Researcher: A glutamate midway along an acidic helix meets several binder residues at this site. The target is a DUF5811 family protein from Halobacteriales, and the binder is a nanobody.

The target sequence: MHGNTPYTGPSEDADLSSEQLRTLQNDVASVTEQTRALLPDEFVVGSELTSRTDGTHGTVSVQPPVGRVISTGVPTDASDEEHSDLAHELAAGAALQVKRAISDVDPTAG

The starting binder: DVQLQASGGGSVQAGGSLRLSCVASQNISSFIYMGWYRQVPGSQRERVALIFRYRITYAGSVEGRFTISRDNAKNSIYLQMNNLKPEDSAVYYCRALKERYYWGQGTQVTVSS

Here is the predicted structure of the unmutated complex.
């Protein structure tokens, strides 16, 4: 449920400017889309923007079909290269959750 | 707030080695990543190596020569730099992502031919 951003109050200087907020939304969307492209449909990818006292934070999360949610923050100044790195990290972590769940059923390799 | 303290820079001859260290003021096991960036005057900071929970990534120009590692018990990451070249000369910065970015101060690496 991204896109429900706070308004007003402080303008440009107390929080992200309108341009900075739009950039963060686009960055979060980029990481989200790249993460979905790396994973099968059974993985649910979502994102959130959260306003906090130390600024606005973007988060992208993956719920694997088994295992815990894996998340990453998306900073306001992330480059395109960093978007790709974060997406691959999320995908790797989510896939590992499934792989470990399978191994826990049969831990003979130990 | 997270404080990052980088050290280990210096001057070496080409072909030499250096090891950079970065110590965090908090437990790094919860960080999304830590890593090293470098900057030559007049250029933007460029990624050198990042260590995530599940992956390590390197810039192509350093792959095979640099190794990033993490010691959670010491709240530290390291960059072992082997076979250094003059083009590796830069200020190296430690960076961490937790709830937001944190930067350490730079440490100078100078490689002479």

Modeller: All structures and binding effects here are computed predictions, not measurements. Numbering runs sequentially along each chain, without an antibody scheme. Changed residues are the binder's; those they touch are the target's.

Researcher: The first round puts glycine in place of Tyr33, lysine in place of Thr57 and asparagine in place of Glu99. Tyr33 grazes Glu82 and Leu86, Thr57 grazes Asp85, and Glu99 contacts His57 near the target's Asp54. Is that tolerated?

Modeller: Yes, predicted affinity even improves, making this the working design. Lys57 forms a salt bridge with Asp85, while Gly33 and Asn99 make no lasting contact. Adding attraction and removing repulsion near Asp54 may both help.

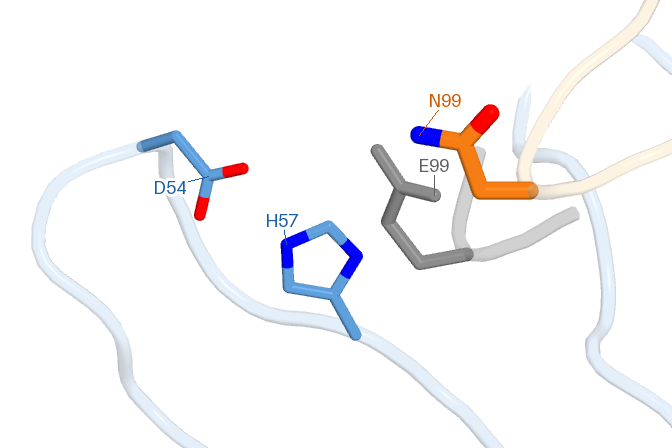
Asparagine (orange) in place of Glu99 (gray), with target Asp54 and His57 (blue). The close-ups each come from a single predicted structure, whose polar contacts are dashed; the discussion ignores those that don't recur across predictions.

Researcher: Take methionine in place of Ile32, tyrosine in place of Arg95 and phenylalanine in place of Tyr101. The old residues touch Thr72, Glu82 and Pro75 respectively. Is binding diminished?

Modeller: Yes, greatly, in the prediction, and no reliable pose emerges. Losing Arg95's salt bridge to Glu82 is one plausible cause.

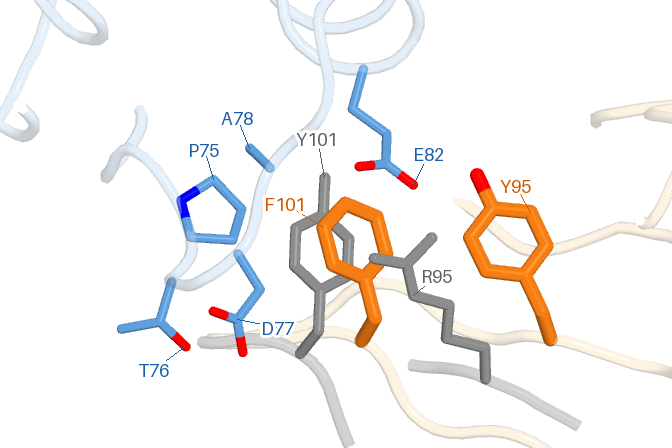
Phenylalanine in place of Tyr101 and tyrosine in place of Arg95, with target Pro75 and Glu82.

Researcher: Suppose we put phenylalanine in place of Leu50, which grazes Asp85, and arginine in place of Phe52, which rests against Asp85 and Glu89. An upgrade?

Modeller: More of a predicted wash, so neither is kept. Phe50 makes no steady contact, while Arg52 pairs with Glu82 and touches Glu89. Binder Lys57 and Tyr101 gain polar contacts too, so the contacts alone don't explain the tie.

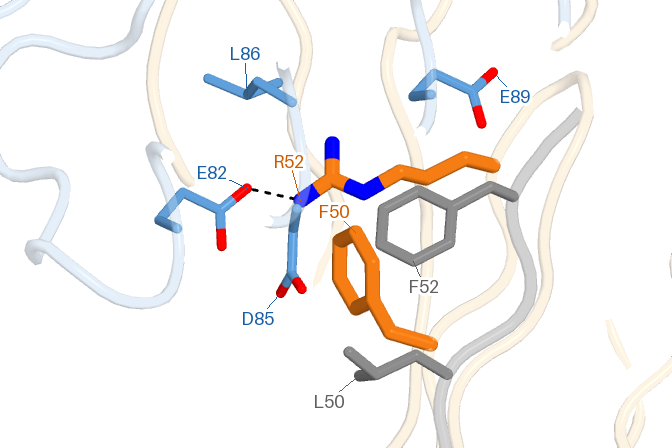
Arginine in place of Phe52 and phenylalanine in place of Leu50, with target Glu82, Asp85 and Glu89.

Researcher: Characterise asparagine in place of Arg53, whose backbone hydrogen-bonds to Glu89, with leucine in place of Arg55, which lies against His88 and Ala92.

Modeller: Predicted binding improves, and both join the working design. Asn53 keeps the backbone bond; Leu55 adds another to Glu89 and nestles against it and His88. A compact hydrophobic side chain may seat this loop better, though either change could be responsible.

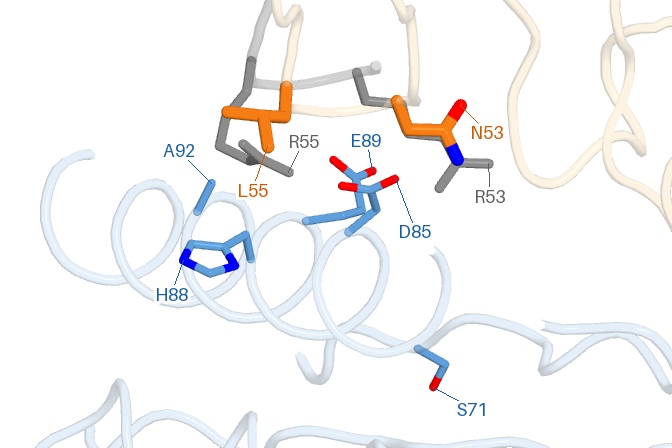
Leucine in place of Arg55 and asparagine in place of Arg53, with target His88 and Glu89.

Researcher: Next come valine in place of Phe52, methionine in place of Leu55 and threonine in place of Asn99. Phe52 and Leu55 cover Asp85, His88 and Glu89, and Asn99 now bonds to Thr76 through its backbone. Is affinity preserved?

Modeller: No, predicted affinity falls sharply, with no dependable pose. Valine may be too short to replace the ring, but its effect isn't isolated.

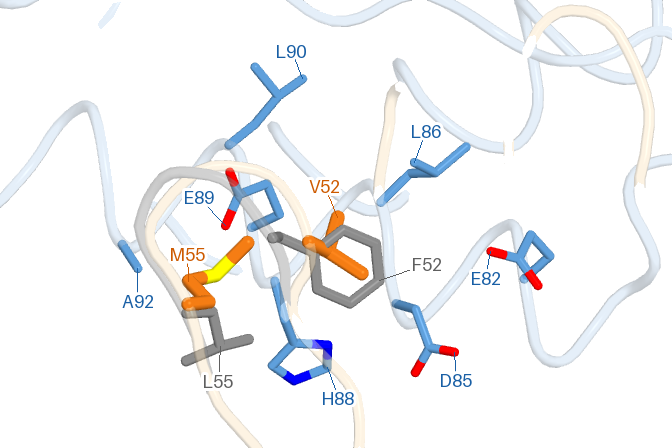
Methionine in place of Leu55 and valine in place of Phe52, overlaid on the earlier pose, with target Asp85, His88 and Glu89.

Researcher: Is binding diminished with leucine in place of Lys57, Asp85's salt-bridge partner, and tyrosine in place of Asn99, which bonds to Thr76?

Modeller: No, modelled binding is about the same, and the working design stays. Tyr99 keeps a backbone bond to Thr76, but the binder sits differently, with Leu57 against Ala92, Gly93 and Leu96. Hydrophobic contact may offset the lost bridge.

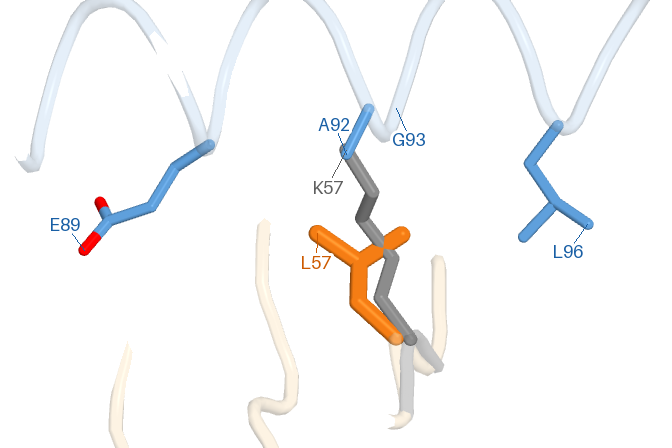
Leucine in place of Lys57, with the old binder overlaid on the new pose beside target Ala92, Gly93 and Leu96.

Researcher: Would it be an upgrade to put glutamine in place of Ile32, now against Gly73 and Pro75, and isoleucine in place of Phe52, against Asp85 and Glu89?

Modeller: No, a large predicted downgrade, without a trustworthy pose. Isoleucine, like valine, branches near the backbone and may fit the helix poorly, though glutamine could also contribute.

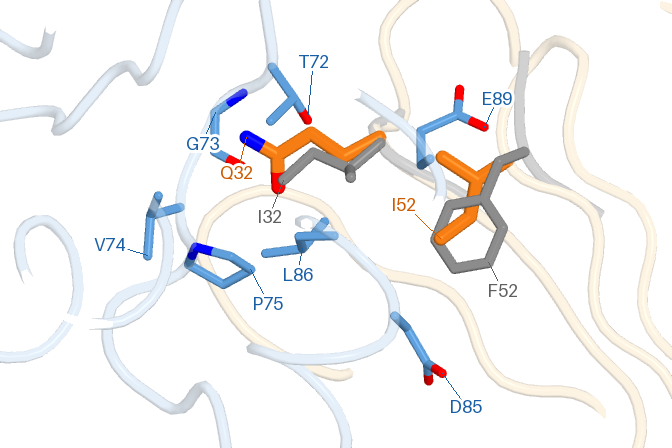
Glutamine in place of Ile32 and isoleucine in place of Phe52, overlaid on the earlier pose, with target Gly73, Pro75 and Asp85.

Researcher: Characterise tyrosine in place of Phe52, over Asp85 and Glu89, with alanine in place of Tyr54, which touches Ile70, Glu89, Ala92 and Gly93.

Modeller: Computed binding is impaired. Tyr52 adds a hydrogen bond to Asp85. Ala54 retains the backbone bond to Glu89 but otherwise touches only Ala92, so lost packing probably outweighs that gain.

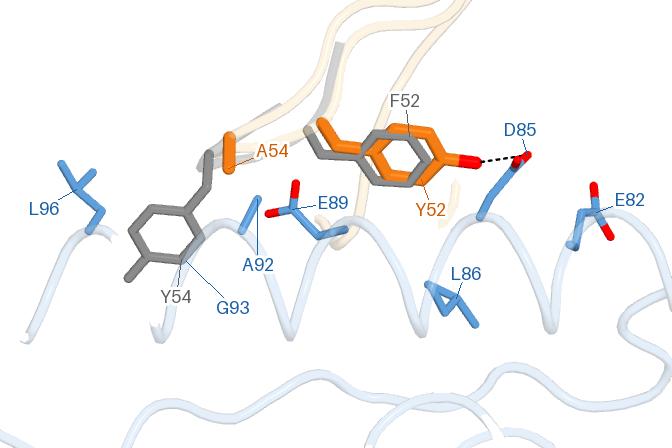
Alanine in place of Tyr54 and tyrosine in place of Phe52, with target Asp85, Glu89 and Ala92.

Researcher: Consider valine in place of Ile32, against Gly73 and Pro75, and leucine in place of Asn53, backbone-bonded to Glu89. Are they tolerated?

Modeller: No, much predicted affinity is lost, and the pose is uncertain. Valine may lack reach, or leucine may suit the loop poorly; there are no reliable contacts to decide.

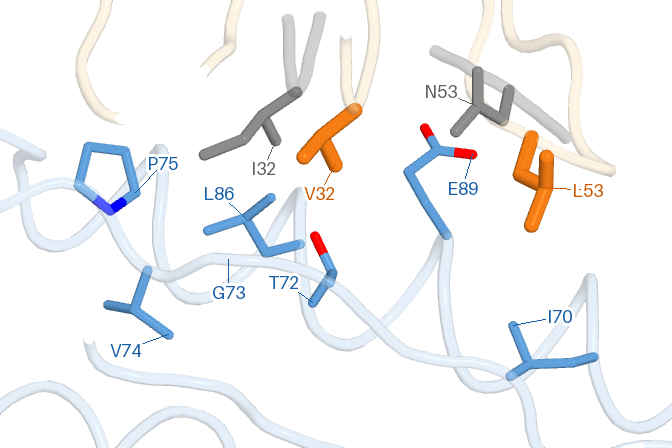
Valine in place of Ile32 and leucine in place of Asn53, with target Gly73, Pro75 and Glu89.

Researcher: Is binding diminished by isoleucine in place of Tyr54, on the patch around Ala92, and glutamate in place of Arg95, which pairs with Glu82?

Modeller: Yes, a severe drop is predicted, with no convincing pose. Glutamate would probably repel Glu82, and losing the broad ring may compound that.

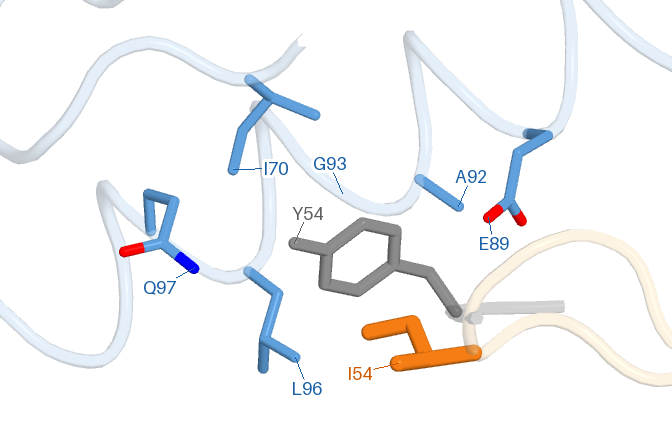
Isoleucine in place of Tyr54, overlaid on the earlier pose, with target Ile70, Ala92 and Leu96.

Researcher: Suppose histidine goes in place of Ile32, against Gly73 and Pro75, and lysine in place of Arg100, which brushes Pro75, Thr76 and Asp77. An upgrade?

Modeller: Yes, a predicted upgrade, and both enter the working design. His32 lies against Thr72 and Gly73 and hydrogen-bonds to Gly73's backbone, while binder Asn99 gains contact with target His57. Lys100 stays peripheral, so a better fit to the strand seems the likelier reason.

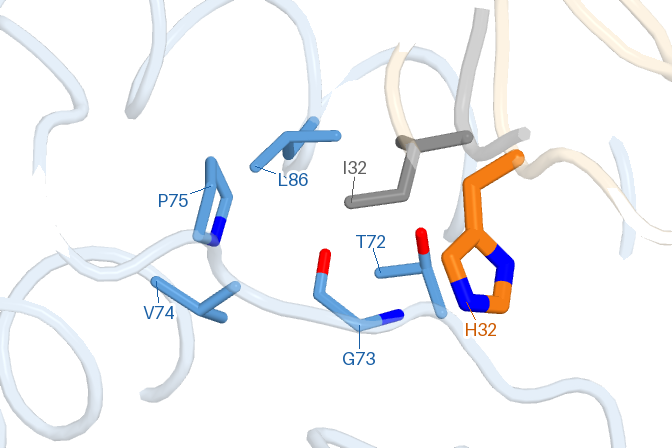
Histidine in place of Ile32, with target Thr72, Gly73 and Pro75.

Researcher: Characterise serine in place of His32, histidine in place of Leu55 and asparagine in place of Lys57. His32 holds that strand, Leu55 covers His88, Glu89 and Ala92, and Lys57 pairs with Asp85.

Modeller: Predicted binding is badly impaired. Ser32 only grazes Thr72, and binder Tyr101 loses Asp77. His55 and Asn57 hydrogen-bond to Glu89 and Asp85 respectively, apparently poor compensation for the lost packing and salt bridge.

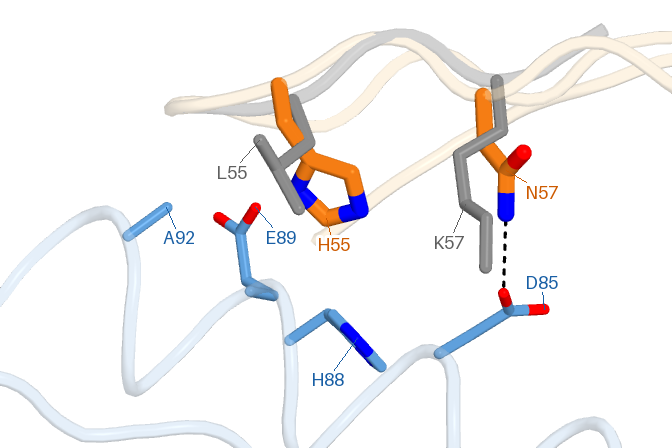
Histidine in place of Leu55 and asparagine in place of Lys57, with target Asp85 and Glu89.

Researcher: Now leucine in place of Tyr54 and methionine in place of Tyr101. Tyr54 spans Ile70, Glu89, Ala92, Gly93 and Leu96; Tyr101 covers Pro75, Asp77 and Ala78 and hydrogen-bonds to Glu82. Is affinity retained?

Modeller: No, expected affinity drops steeply. Leu54 misses Ile70 and Gly93, Met101 keeps the packing without the hydrogen bond, and binder His32 loses Thr72. Ring breadth and Tyr101's hydroxyl may both matter.

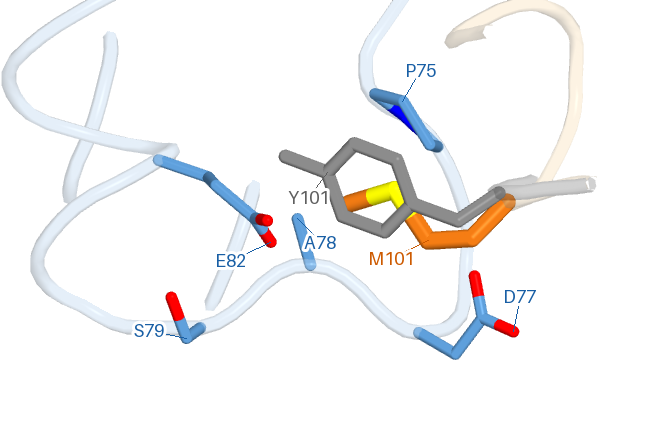
Methionine in place of Tyr101, with the old binder overlaid on the new pose beside target Pro75 and Glu82.

Researcher: Does binding diminish with asparagine in place of His32, on Thr72 and Gly73, and arginine in place of Leu55, on His88, Glu89 and Ala92?

Modeller: Yes, modelled binding is far weaker. Arg55 gains a salt bridge to Asp85 but leaves Ala92, and Asn32 touches only Thr72. Binder Tyr54 loses Ile70, and Tyr101 loses Asp77 and Ala78. Added charge seemingly cannot repay such widespread loosening.

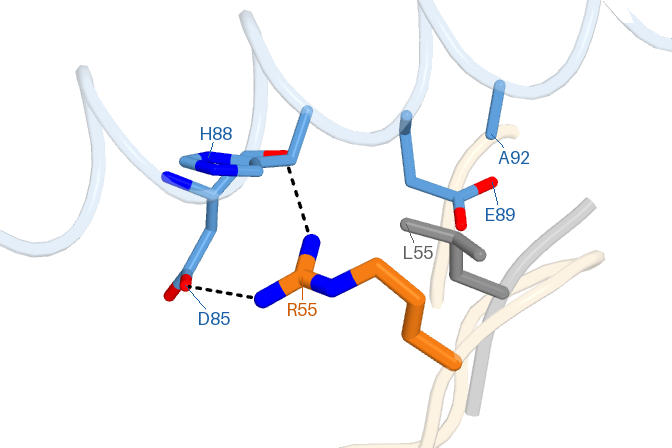
Arginine in place of Leu55, with target Asp85, His88, Glu89 and Ala92.

Researcher: Would tyrosine in place of Phe52, on Asp85 and Glu89, with arginine in place of Leu97, on Pro75, be an upgrade?

Modeller: No, a predicted downgrade. Tyr52 hydrogen-bonds to Glu82 and Asp85. Arg97 pairs with Glu82 and bonds to Thr72 and Gly73, while binder His32 loses its Gly73 bond. Burying these polar groups may cost more than their bonds return.

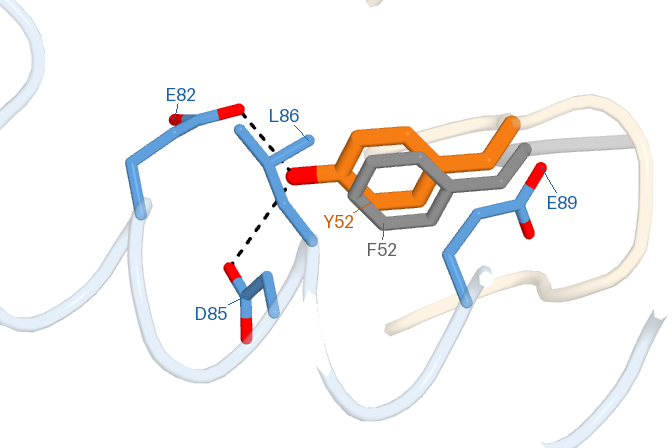
Tyrosine in place of Phe52, with target Glu82, Asp85, Leu86 and Glu89.

Researcher: Characterise tyrosine in place of Lys57, paired with Asp85, and arginine in place of Lys100, which skims Pro75 and Thr76.

Modeller: Predicted binding is impaired. Arg100 remains peripheral, but the pose shifts, with Tyr57 touching Ala92 and bonding to the backbones of Glu89 and Gly93. Binder Arg47 trades salt bridges with Glu81 and Asp85 for one with Glu89. The net loss of charge pairs probably hurts.

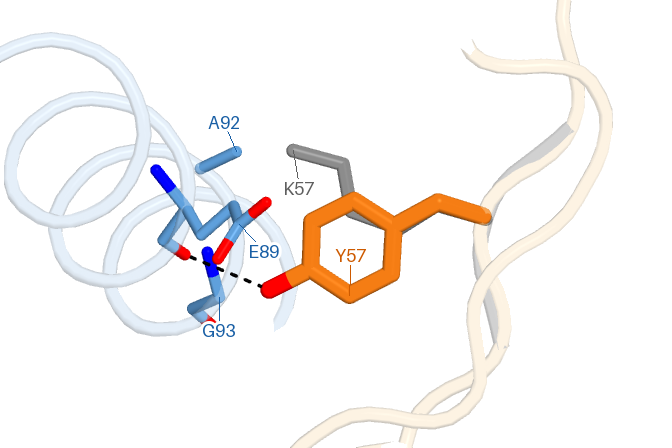
Tyrosine in place of Lys57, with the old binder overlaid on the new pose beside target Glu89, Ala92 and Gly93.

Researcher: Which design comes out best?

Modeller: The working design carrying His32, Gly33, Asn53, Leu55, Lys57, Asn99 and Lys100. Its predicted binding is far better than the starting binder's, with moderate confidence in the interface.

Its sequence: DVQLQASGGGSVQAGGSLRLSCVASQNISSFHGMGWYRQVPGSQRERVALIFNYLIKYAGSVEGRFTISRDNAKNSIYLQMNNLKPEDSAVYYCRALKNKYYWGQGTQVTVSS

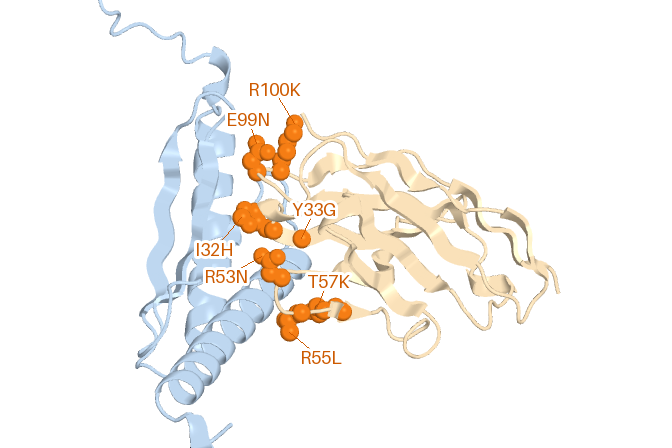
The final complex, with the target pale blue, the binder pale orange and changed side chains as orange spheres.

Researcher: What does this target want from a binder?

Modeller: The predictions favor positive side chains facing the acidic helix: binder Arg47, Lys57 and Arg95 against target Glu81, Glu82 and Asp85. Binder positions 53 to 55 hold the central glutamate, Glu89, through their backbones, amid packing from Phe52, a broad ring at 54 and leucine at 55. Binder His32 and Tyr101 each supply a ring and a hydrogen bond, to target Gly73 and Glu82 respectively.

The predictions discourage removing Arg95, putting valine or isoleucine at 52, shrinking the residues at 32, 54 or 101, and adding polar contacts at the expense of existing fit. Since the changes come in groups, each single-position preference remains an inference.